Q: A glycine, the one residue with no side chain, sits in a loop beside the helices of this site on a bacterial YkgJ family cysteine cluster protein. The binder is a nanobody, and both chains are numbered sequentially, not by an antibody scheme.

The target is: MNTFPCTVCGACCKSINGIKELQNFNKNGICVHLKEDNTCAIYDTRPMICKIDEIYQKYFSQYYKKNDFYNENIKICNELQKKFKLNKKFRIKLIKEI

The starting nanobody is: ELQLVESGGGLVQAGGSLTVSCAASGRTIDDYTMGWSRQAPGKERELVAGINYVGNTHYADSVKGRFTISRDNAKNTLYLQMNSLKPEDTAMYYCAAAGLFFPAGVFEGFYDYWGQGTQVTVSG

Structure prediction before any mutation:
């Protein structure tokens, strides 16, 4: 799969406490650019750390197969969605091995 | 802000076992990928174990099969169980935290929060 299959649930933008690069955007764990419709107000100019496809290519492609990396992030997204009690429609299916 | 304090270090004979702990405050550790690094005198710091939000773990080859990382989110505490200790395991052991979505074996440069360390000395 060439891109991360994001469902635009907003959960990751509510969980930025541990991301130093986003300190200036962090209001009690929630990114100040997260809009009420769960989209990002600065989507096209997001910091690199918010761009999972670019992060994979720059830092992790030498160590992980892409589908394995994406599946780890899918598991985290789904658990965050459960934590925030989001509708099951946002759940992301794991990427099947071919 | 996240604060990390290690404890449980000490002197142990080769072949023995020891558990070190990392108490966290200010934030819950379930918001982070957590890890243990160690630094022996005169050597570079190395990541020995990591655990991410969903419980996936990573171990350095030098400790695989002997060390176990775990966490207790209710106690806000990270653990490292060290078995079959060797003199080369002698080091200052540091608890560290990185962003939630980083893999358990993430490069040390991504760990932004660090404790002060606890000394483990293996005699033998």
């Amino acid at each position: 799969m060439n891109t991360f299959p994001c469902t635009v649930c907003g959960a990751c933008c509510k969980s930025i406490n541990g991301i130093k690069e986003l300190q200036n955007f962090n209001k009690n764990g929630i990114c100040v650019h997260l809009k009420e419709d769960n989209t990002c107000a600065i989507y096209d100019t997001r910091p690199m750390i918010c761009k999972i496809d670019e992060i994979y290519q720059k830092y992790f492609s030498q160590y992980y197969k892409k589908n394995d990396f994406y599946n780890e992030n899918i598991k985290i997204c789904n658990e965050l969605q459960k934590k925030f009690k989001l509708n099951k429609k946002f759940r992301i299916k794991l990427i099947k091995e071919i | 802000e996240l604060q990390l304090v290690e404890s449980g270090g000490g002197l142990v004979q080769a072949g023995g076992s020891l558990t070190v702990s990392c108490a966290a405050s200010g934030r819950t550790i379930d918001d982070y990928t957590m890890g243990w690094s160690r630094q022996a005198p005169g050597k570079e710091r190395e990541l020995v174990a990591g655990i991410n939000y969903v419980g996936n773990t990573h171990y350095a080859d030098s400790v695989k099969g002997r060390f176990t990382i775990s966490r207790d989110n209710a106690k806000n505490t990270l653990y490292l169980q060290m078995n079959s200790l060797k003199p080369e395991d002698t080091a200052m052991y540091y608890c560290a935290a990185a962003g939630l979505f980083f893999p358990a074996g993430v490069f040390e440069g991504f760990y932004d929060y660090w404790g002060q360390g606890t000394q483990v000395t293996v005699s033998g």

How do they meet?

A: All structures and outcomes here are computed, not measured. The nanobody's CDR3 runs from that glycine, target G18, across a hydrophobic surface that includes target I49, F60 and F69. CDR2 lies along the target helix bearing E72, I76 and L80, while CDR1 reaches target N17 and K83. Each trial edits the reference, meaning the best nanobody so far.

Q: What does P103M+F110V do in CDR3?

A: It is predicted to destabilize the complex severely. In the reference, P103 rests against target F60, Y64 and F69, and F110 against target Y59. The variant cannot be placed reliably on the target, so there are no new contacts to read, and neither edit can be blamed alone.

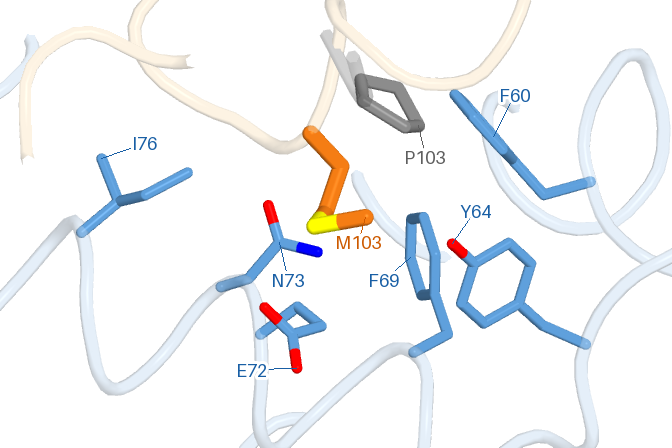
P103M near target F60, Y64 and F69, with the old side chain in gray, the new one in orange and target residues in blue. Throughout, dashed lines are the polar contacts of just the one model drawn; the description keeps to bonds found in a majority of the models.

Q: And Y53I+A98S, in CDR2 and CDR3?

A: This pair is predicted to improve binding and becomes the reference. Y53 lies against target I76, E79 and L80, which I53 only grazes, and position 98 brushes target G18 either way. The pose shifts, however: binder L100 meets target I19, binder H58 meets target Y63, and binder N56 moves its hydrogen bond from target E72 to Y64. CDR1 loses some contact with target N17. The benefit may come from this reseating, though the trial does not separate the edits.

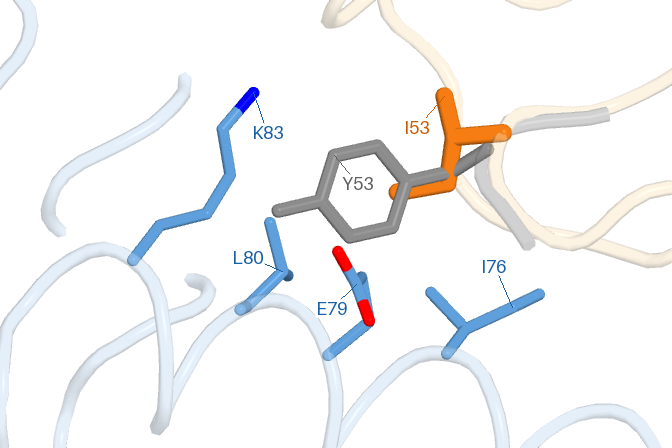
Y53I beside target I76, E79, L80 and K83.

Q: How does N56S+F101K fare in those same loops?

A: It outperforms the reference in silico, and both edits are carried forward. S56 hydrogen-bonds to target E72 where N56 bonds to target Y64. K101 keeps the phenylalanine's contacts with target I76 and L80 and adds a hydrogen bond to the backbone of target S15. Lysine plausibly suits this border between helix and loop, with its nonpolar stem and polar tip, but either edit could supply the gain.

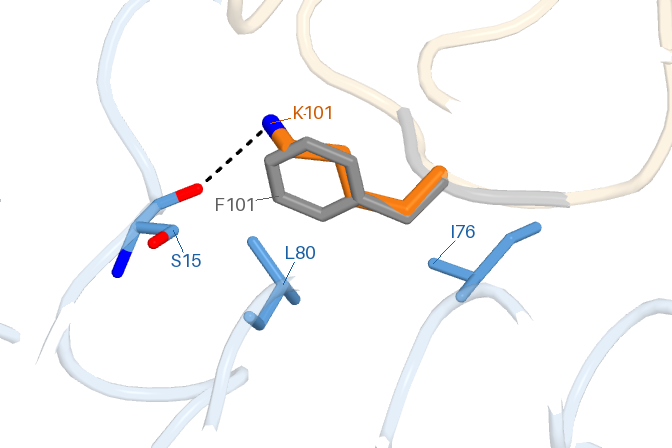
F101K with target S15, I76 and L80.

Q: What about G99L in CDR3?

A: It is expected to reduce affinity sharply. Binder G99 and target G18 share a hydrogen bond between their backbones, whereas L99 leans on target N17 instead. The bond from K101 to target S15 goes too, along with the contacts of Y113 with target G18 and I53 with target L80. A side chain here probably holds the backbones apart.

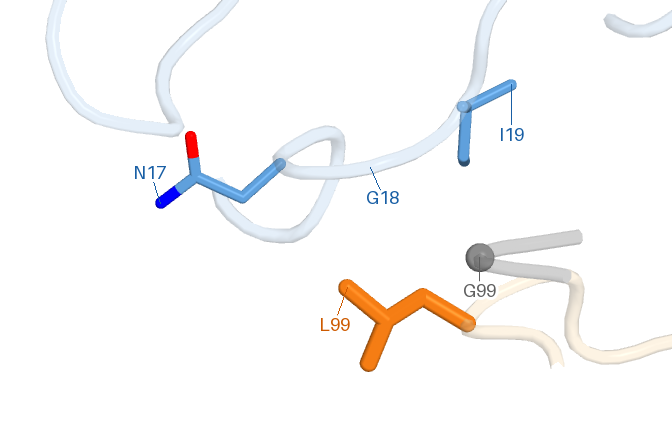
G99L beside target N17, G18 and I19.

Q: What comes of Y32F+F107V, in CDR1 and CDR3?

A: Predicted binding is about the same, so the reference stays. F32 touches target G18 as Y32 does, suggesting that the hydroxyl adds little. V107 keeps contact with target Y59 but gives up target F60, at no evident net cost.

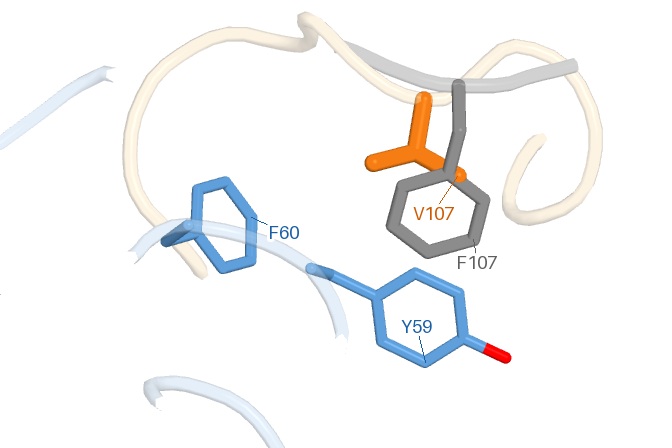
F107V with target Y59 and F60.

Q: And H58Y in CDR2?

A: It ties with the reference in silico and is not kept. H58 only skims target Y63, and Y58 finds no lasting partner, as might be expected at the rim of an interface.

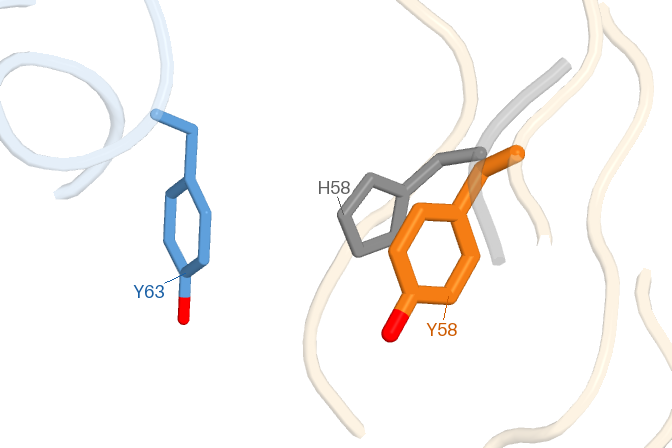
H58Y near target Y63.

Q: What happens with G99Y?

A: It is predicted to impair binding severely. The tyrosine spreads over target I16, N17, G18 and I19, yet the backbone bond to G18 is lost, as is the bond from K101 to target S15. Touching more of the loop apparently cannot replace a close fit to its backbone.

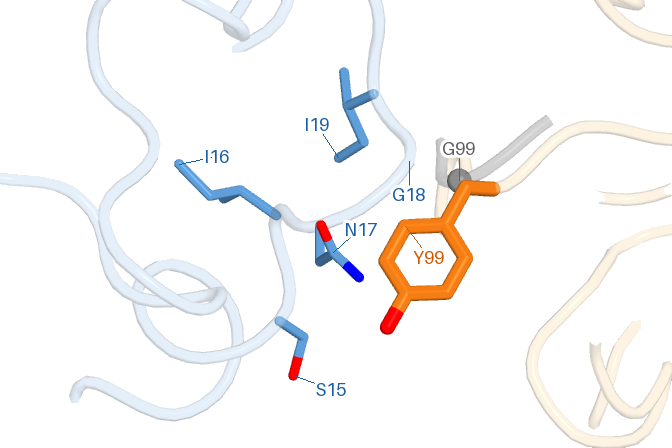
G99Y with the target loop from S15 to I19.

Q: How about R27Y in CDR1?

A: Expected affinity hardly moves, and R27 stays. The arginine rests on target N17, which the tyrosine only brushes. K101 also loses its bond to target S15, so that loss alone seems unlikely to explain the results at binder position 99.

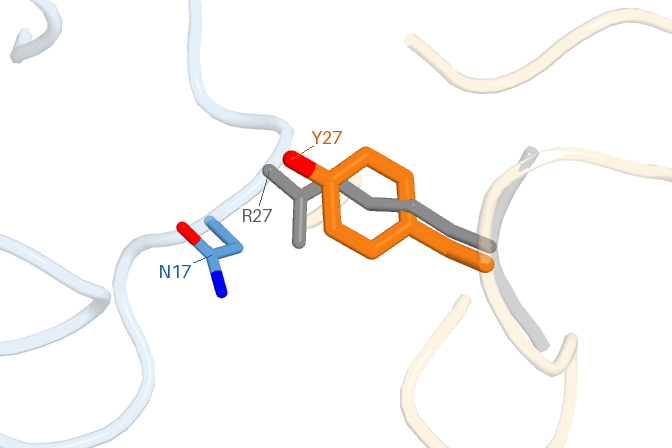
R27Y beside target N17.

Q: And R27T+G99S?

A: This pair underperforms in silico. T27 has no stable contact with the target, and S99 touches target G18 without the glycine's backbone bond. Binder Y113 loses that target residue as well. Given the other edits at these positions, serine is the likelier cause despite its small size, though it is not isolated here.

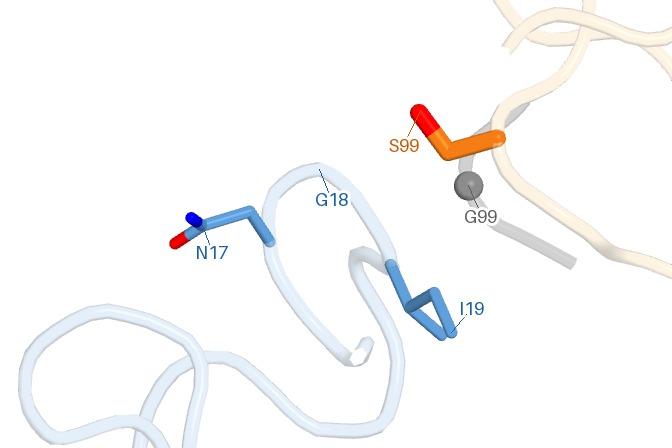
G99S with target N17, G18 and I19.

Q: What does Y32V+V106Y do, in CDR1 and CDR3?

A: The predicted stability of the complex is essentially unchanged, so neither edit is kept. V32 loses contact with target G18, while Y106 adds target Y64 to the valine's partners, target F60 and Y63. A loss and a gain may cancel, or both may be minor.

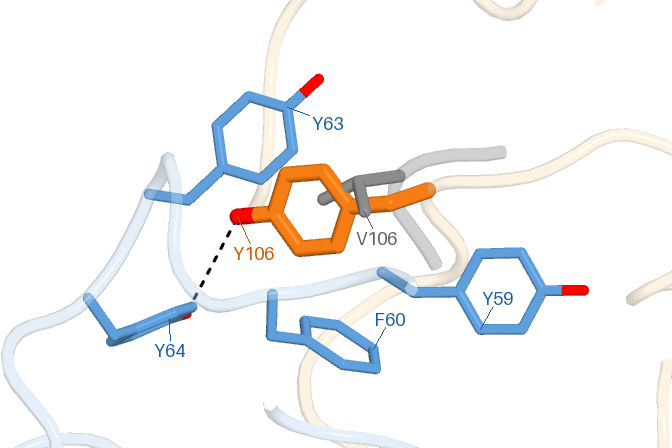
V106Y among target Y59, F60, Y63 and Y64.

Q: What about P103G?

A: It is predicted to stabilize the complex and joins the reference. The proline presses on target Y64, F69 and E72, whereas glycine makes only glancing contacts. The gains appear elsewhere: N52 hydrogen-bonds to target E72, F102 reaches target I52, and V106 reaches target Y64. Removing the rigid ring may give CDR3 the room and freedom to settle its other side chains.

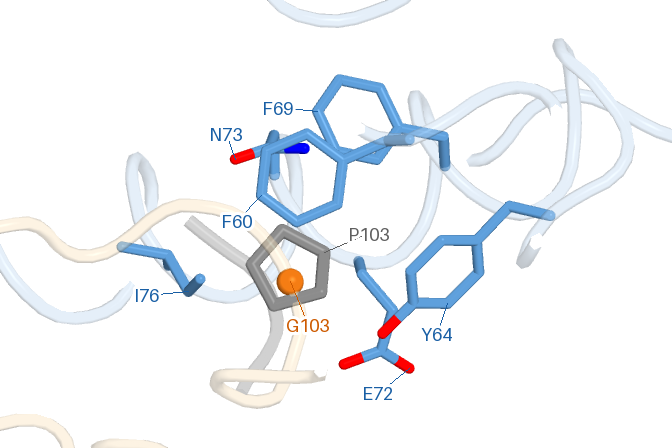
P103G with target residues including Y64, F69, E72 and N73.

Q: How does K101Q+F102Q compare, in CDR3?

A: It underperforms in silico by a wide margin. F102 nestles among target I49, I52, I55, F60 and F69, and Q102 keeps the aromatic partners but loses the isoleucines. Q101 retains target I76 but loses target L80 and the bond to target S15. A polar amide is probably a poor filling for the hydrophobic pocket around binder position 102, although both edits may contribute.

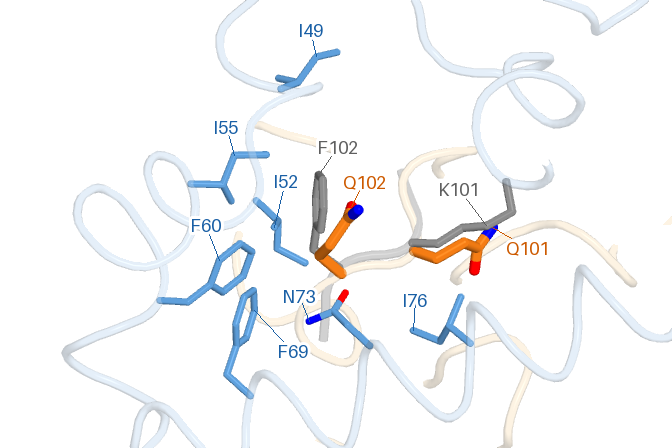
K101Q+F102Q with target residues including I49, I52, I55, F60, F69 and I76.

Q: And F107Y?

A: It is predicted to leave binding about level, so F107 remains. The tyrosine keeps target Y59 and F60 but loses target Y63, which binder H58 now meets. As with valine, the position seems tolerant.

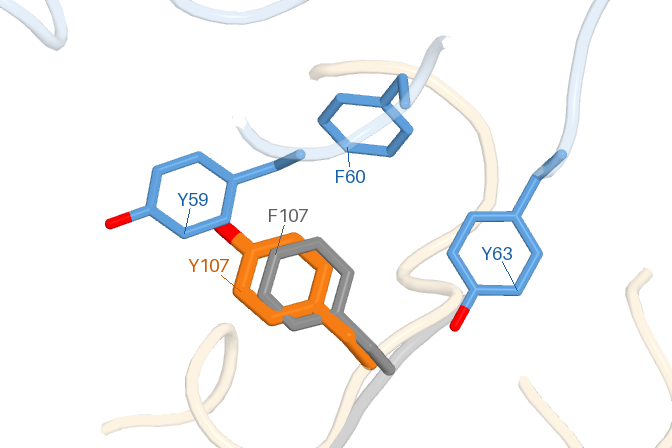
F107Y beside target Y59, F60 and Y63.

Q: What is the result of D31Y+G99E, in CDR1 and CDR3?

A: The pair is expected to reduce affinity greatly. D31 forms a salt bridge with target K83, while Y31 simply lies against target E79 and K83. E99 hydrogen-bonds to the backbone of target N17 but forfeits the glycine's bond to target G18. That fits the pattern at position 99, and the cost of losing the salt bridge cannot be separated out.

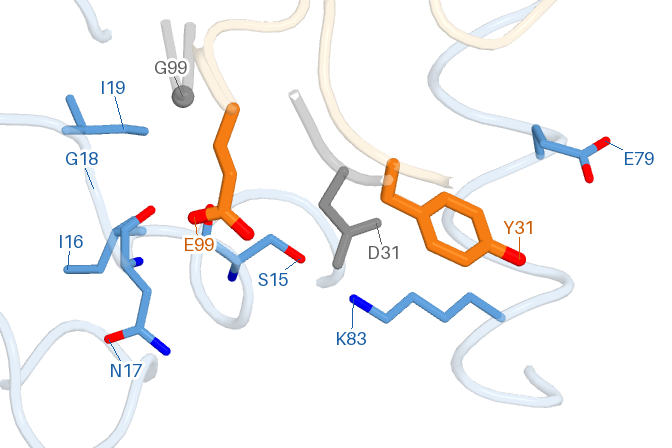
D31Y+G99E with the target loop from S15 to I19 and target E79 and K83.

Q: And G99L+V106L?

A: It is predicted to destabilize the complex strongly. L99 again trades the backbone bond to target G18 for contact with target N17. L106 has no steady partner, where valine touches target F60, Y63 and Y64. Since G99L alone has a large effect on an earlier reference, it may account for much of this one.

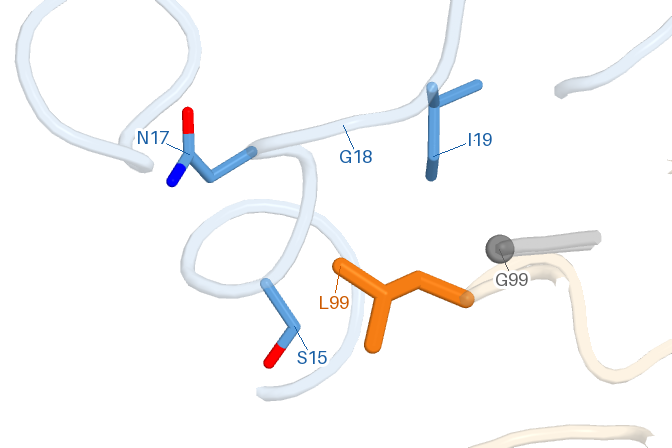
G99L with target S15, N17, G18 and I19.

Q: What does G103Q+D112E do in CDR3?

A: It is predicted to impair binding. Like D112, E112 rests on target K20 and sits near the like charge of target E21. Q103 grazes target I52, I55, F60 and F69, among others, while F102 loses target F69 and the backbone of A104 loses its hydrogen bond to target Y64. The glutamine may crowd its neighbours, though the paired edit leaves that uncertain.

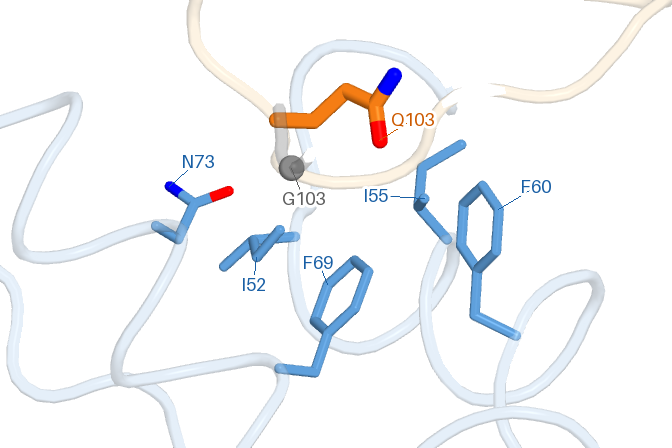
G103Q, with the old binder laid onto the new pose, near target I52, I55, F60, F69 and N73.

Q: How about S56H in CDR2?

A: It underperforms in silico, and S56 stays. Histidine keeps the hydrogen bond to target E72 and adds packing against target E72 and K75, while binder F107 loses target Y63. These contacts do not clearly explain the drop.

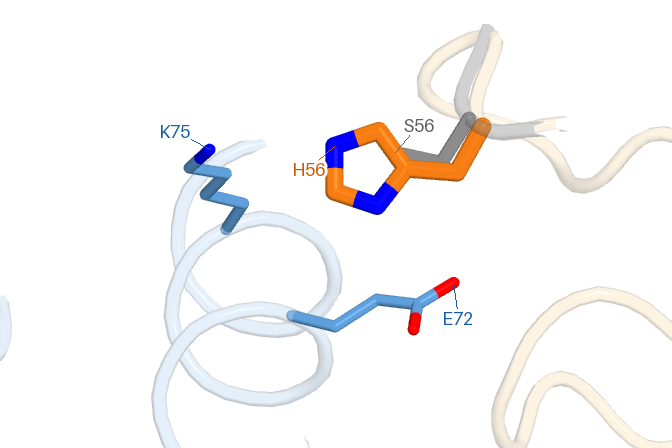
S56H beside target E72 and K75.

Q: Which design ranks highest overall?

A: The one carrying Y53I+N56S+A98S+F101K+P103G. It is expected to enhance affinity greatly over the start, with moderate confidence in its modelled interface.

Its sequence is: ELQLVESGGGLVQAGGSLTVSCAASGRTIDDYTMGWSRQAPGKERELVAGINIVGSTHYADSVKGRFTISRDNAKNTLYLQMNSLKPEDTAMYYCAASGLKFGAGVFEGFYDYWGQGTQVTVSG

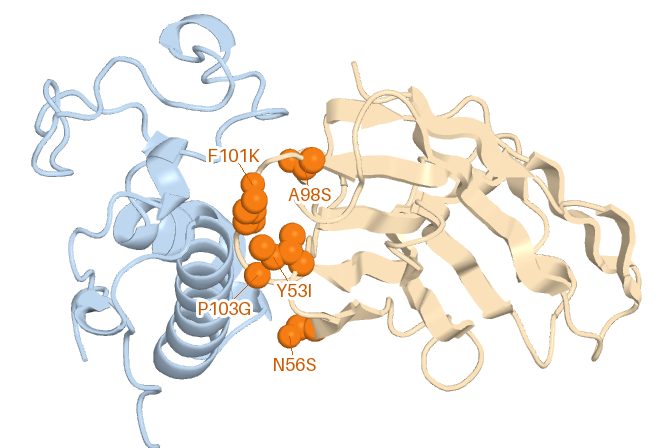
The whole final complex, with the target in pale blue, the binder in pale orange and side chains that differ from the start as orange spheres.

Q: What does this target want from a binder?

A: The predictions favor a CDR3 that brings its backbone up to the target loop and its nonpolar side chains onto the helices. That means glycine at binder position 99, bonded to target G18, and phenylalanine at 102, among target I49, I52, I55, F60 and F69. Glycine is also favored at binder position 103, probably because it lets its neighbours settle.

With less certainty, since they arrive in paired edits, the predictions favor binder K101 spanning target S15, I76 and L80, binder I53 against the same helix, and serines at 56 and 98. Binder N52 and S56 offer hydrogen bonds to target E72, and binder D31 pairs with target K83. Binder positions 27, 32, 58, 106 and 107 each tolerate some change.

The predictions argue most clearly against a side chain at binder position 99, even one that adds contacts. They also disfavor histidine at 56 and, on the evidence of paired edits, glutamines at 101 and 102 or a long side chain at 103.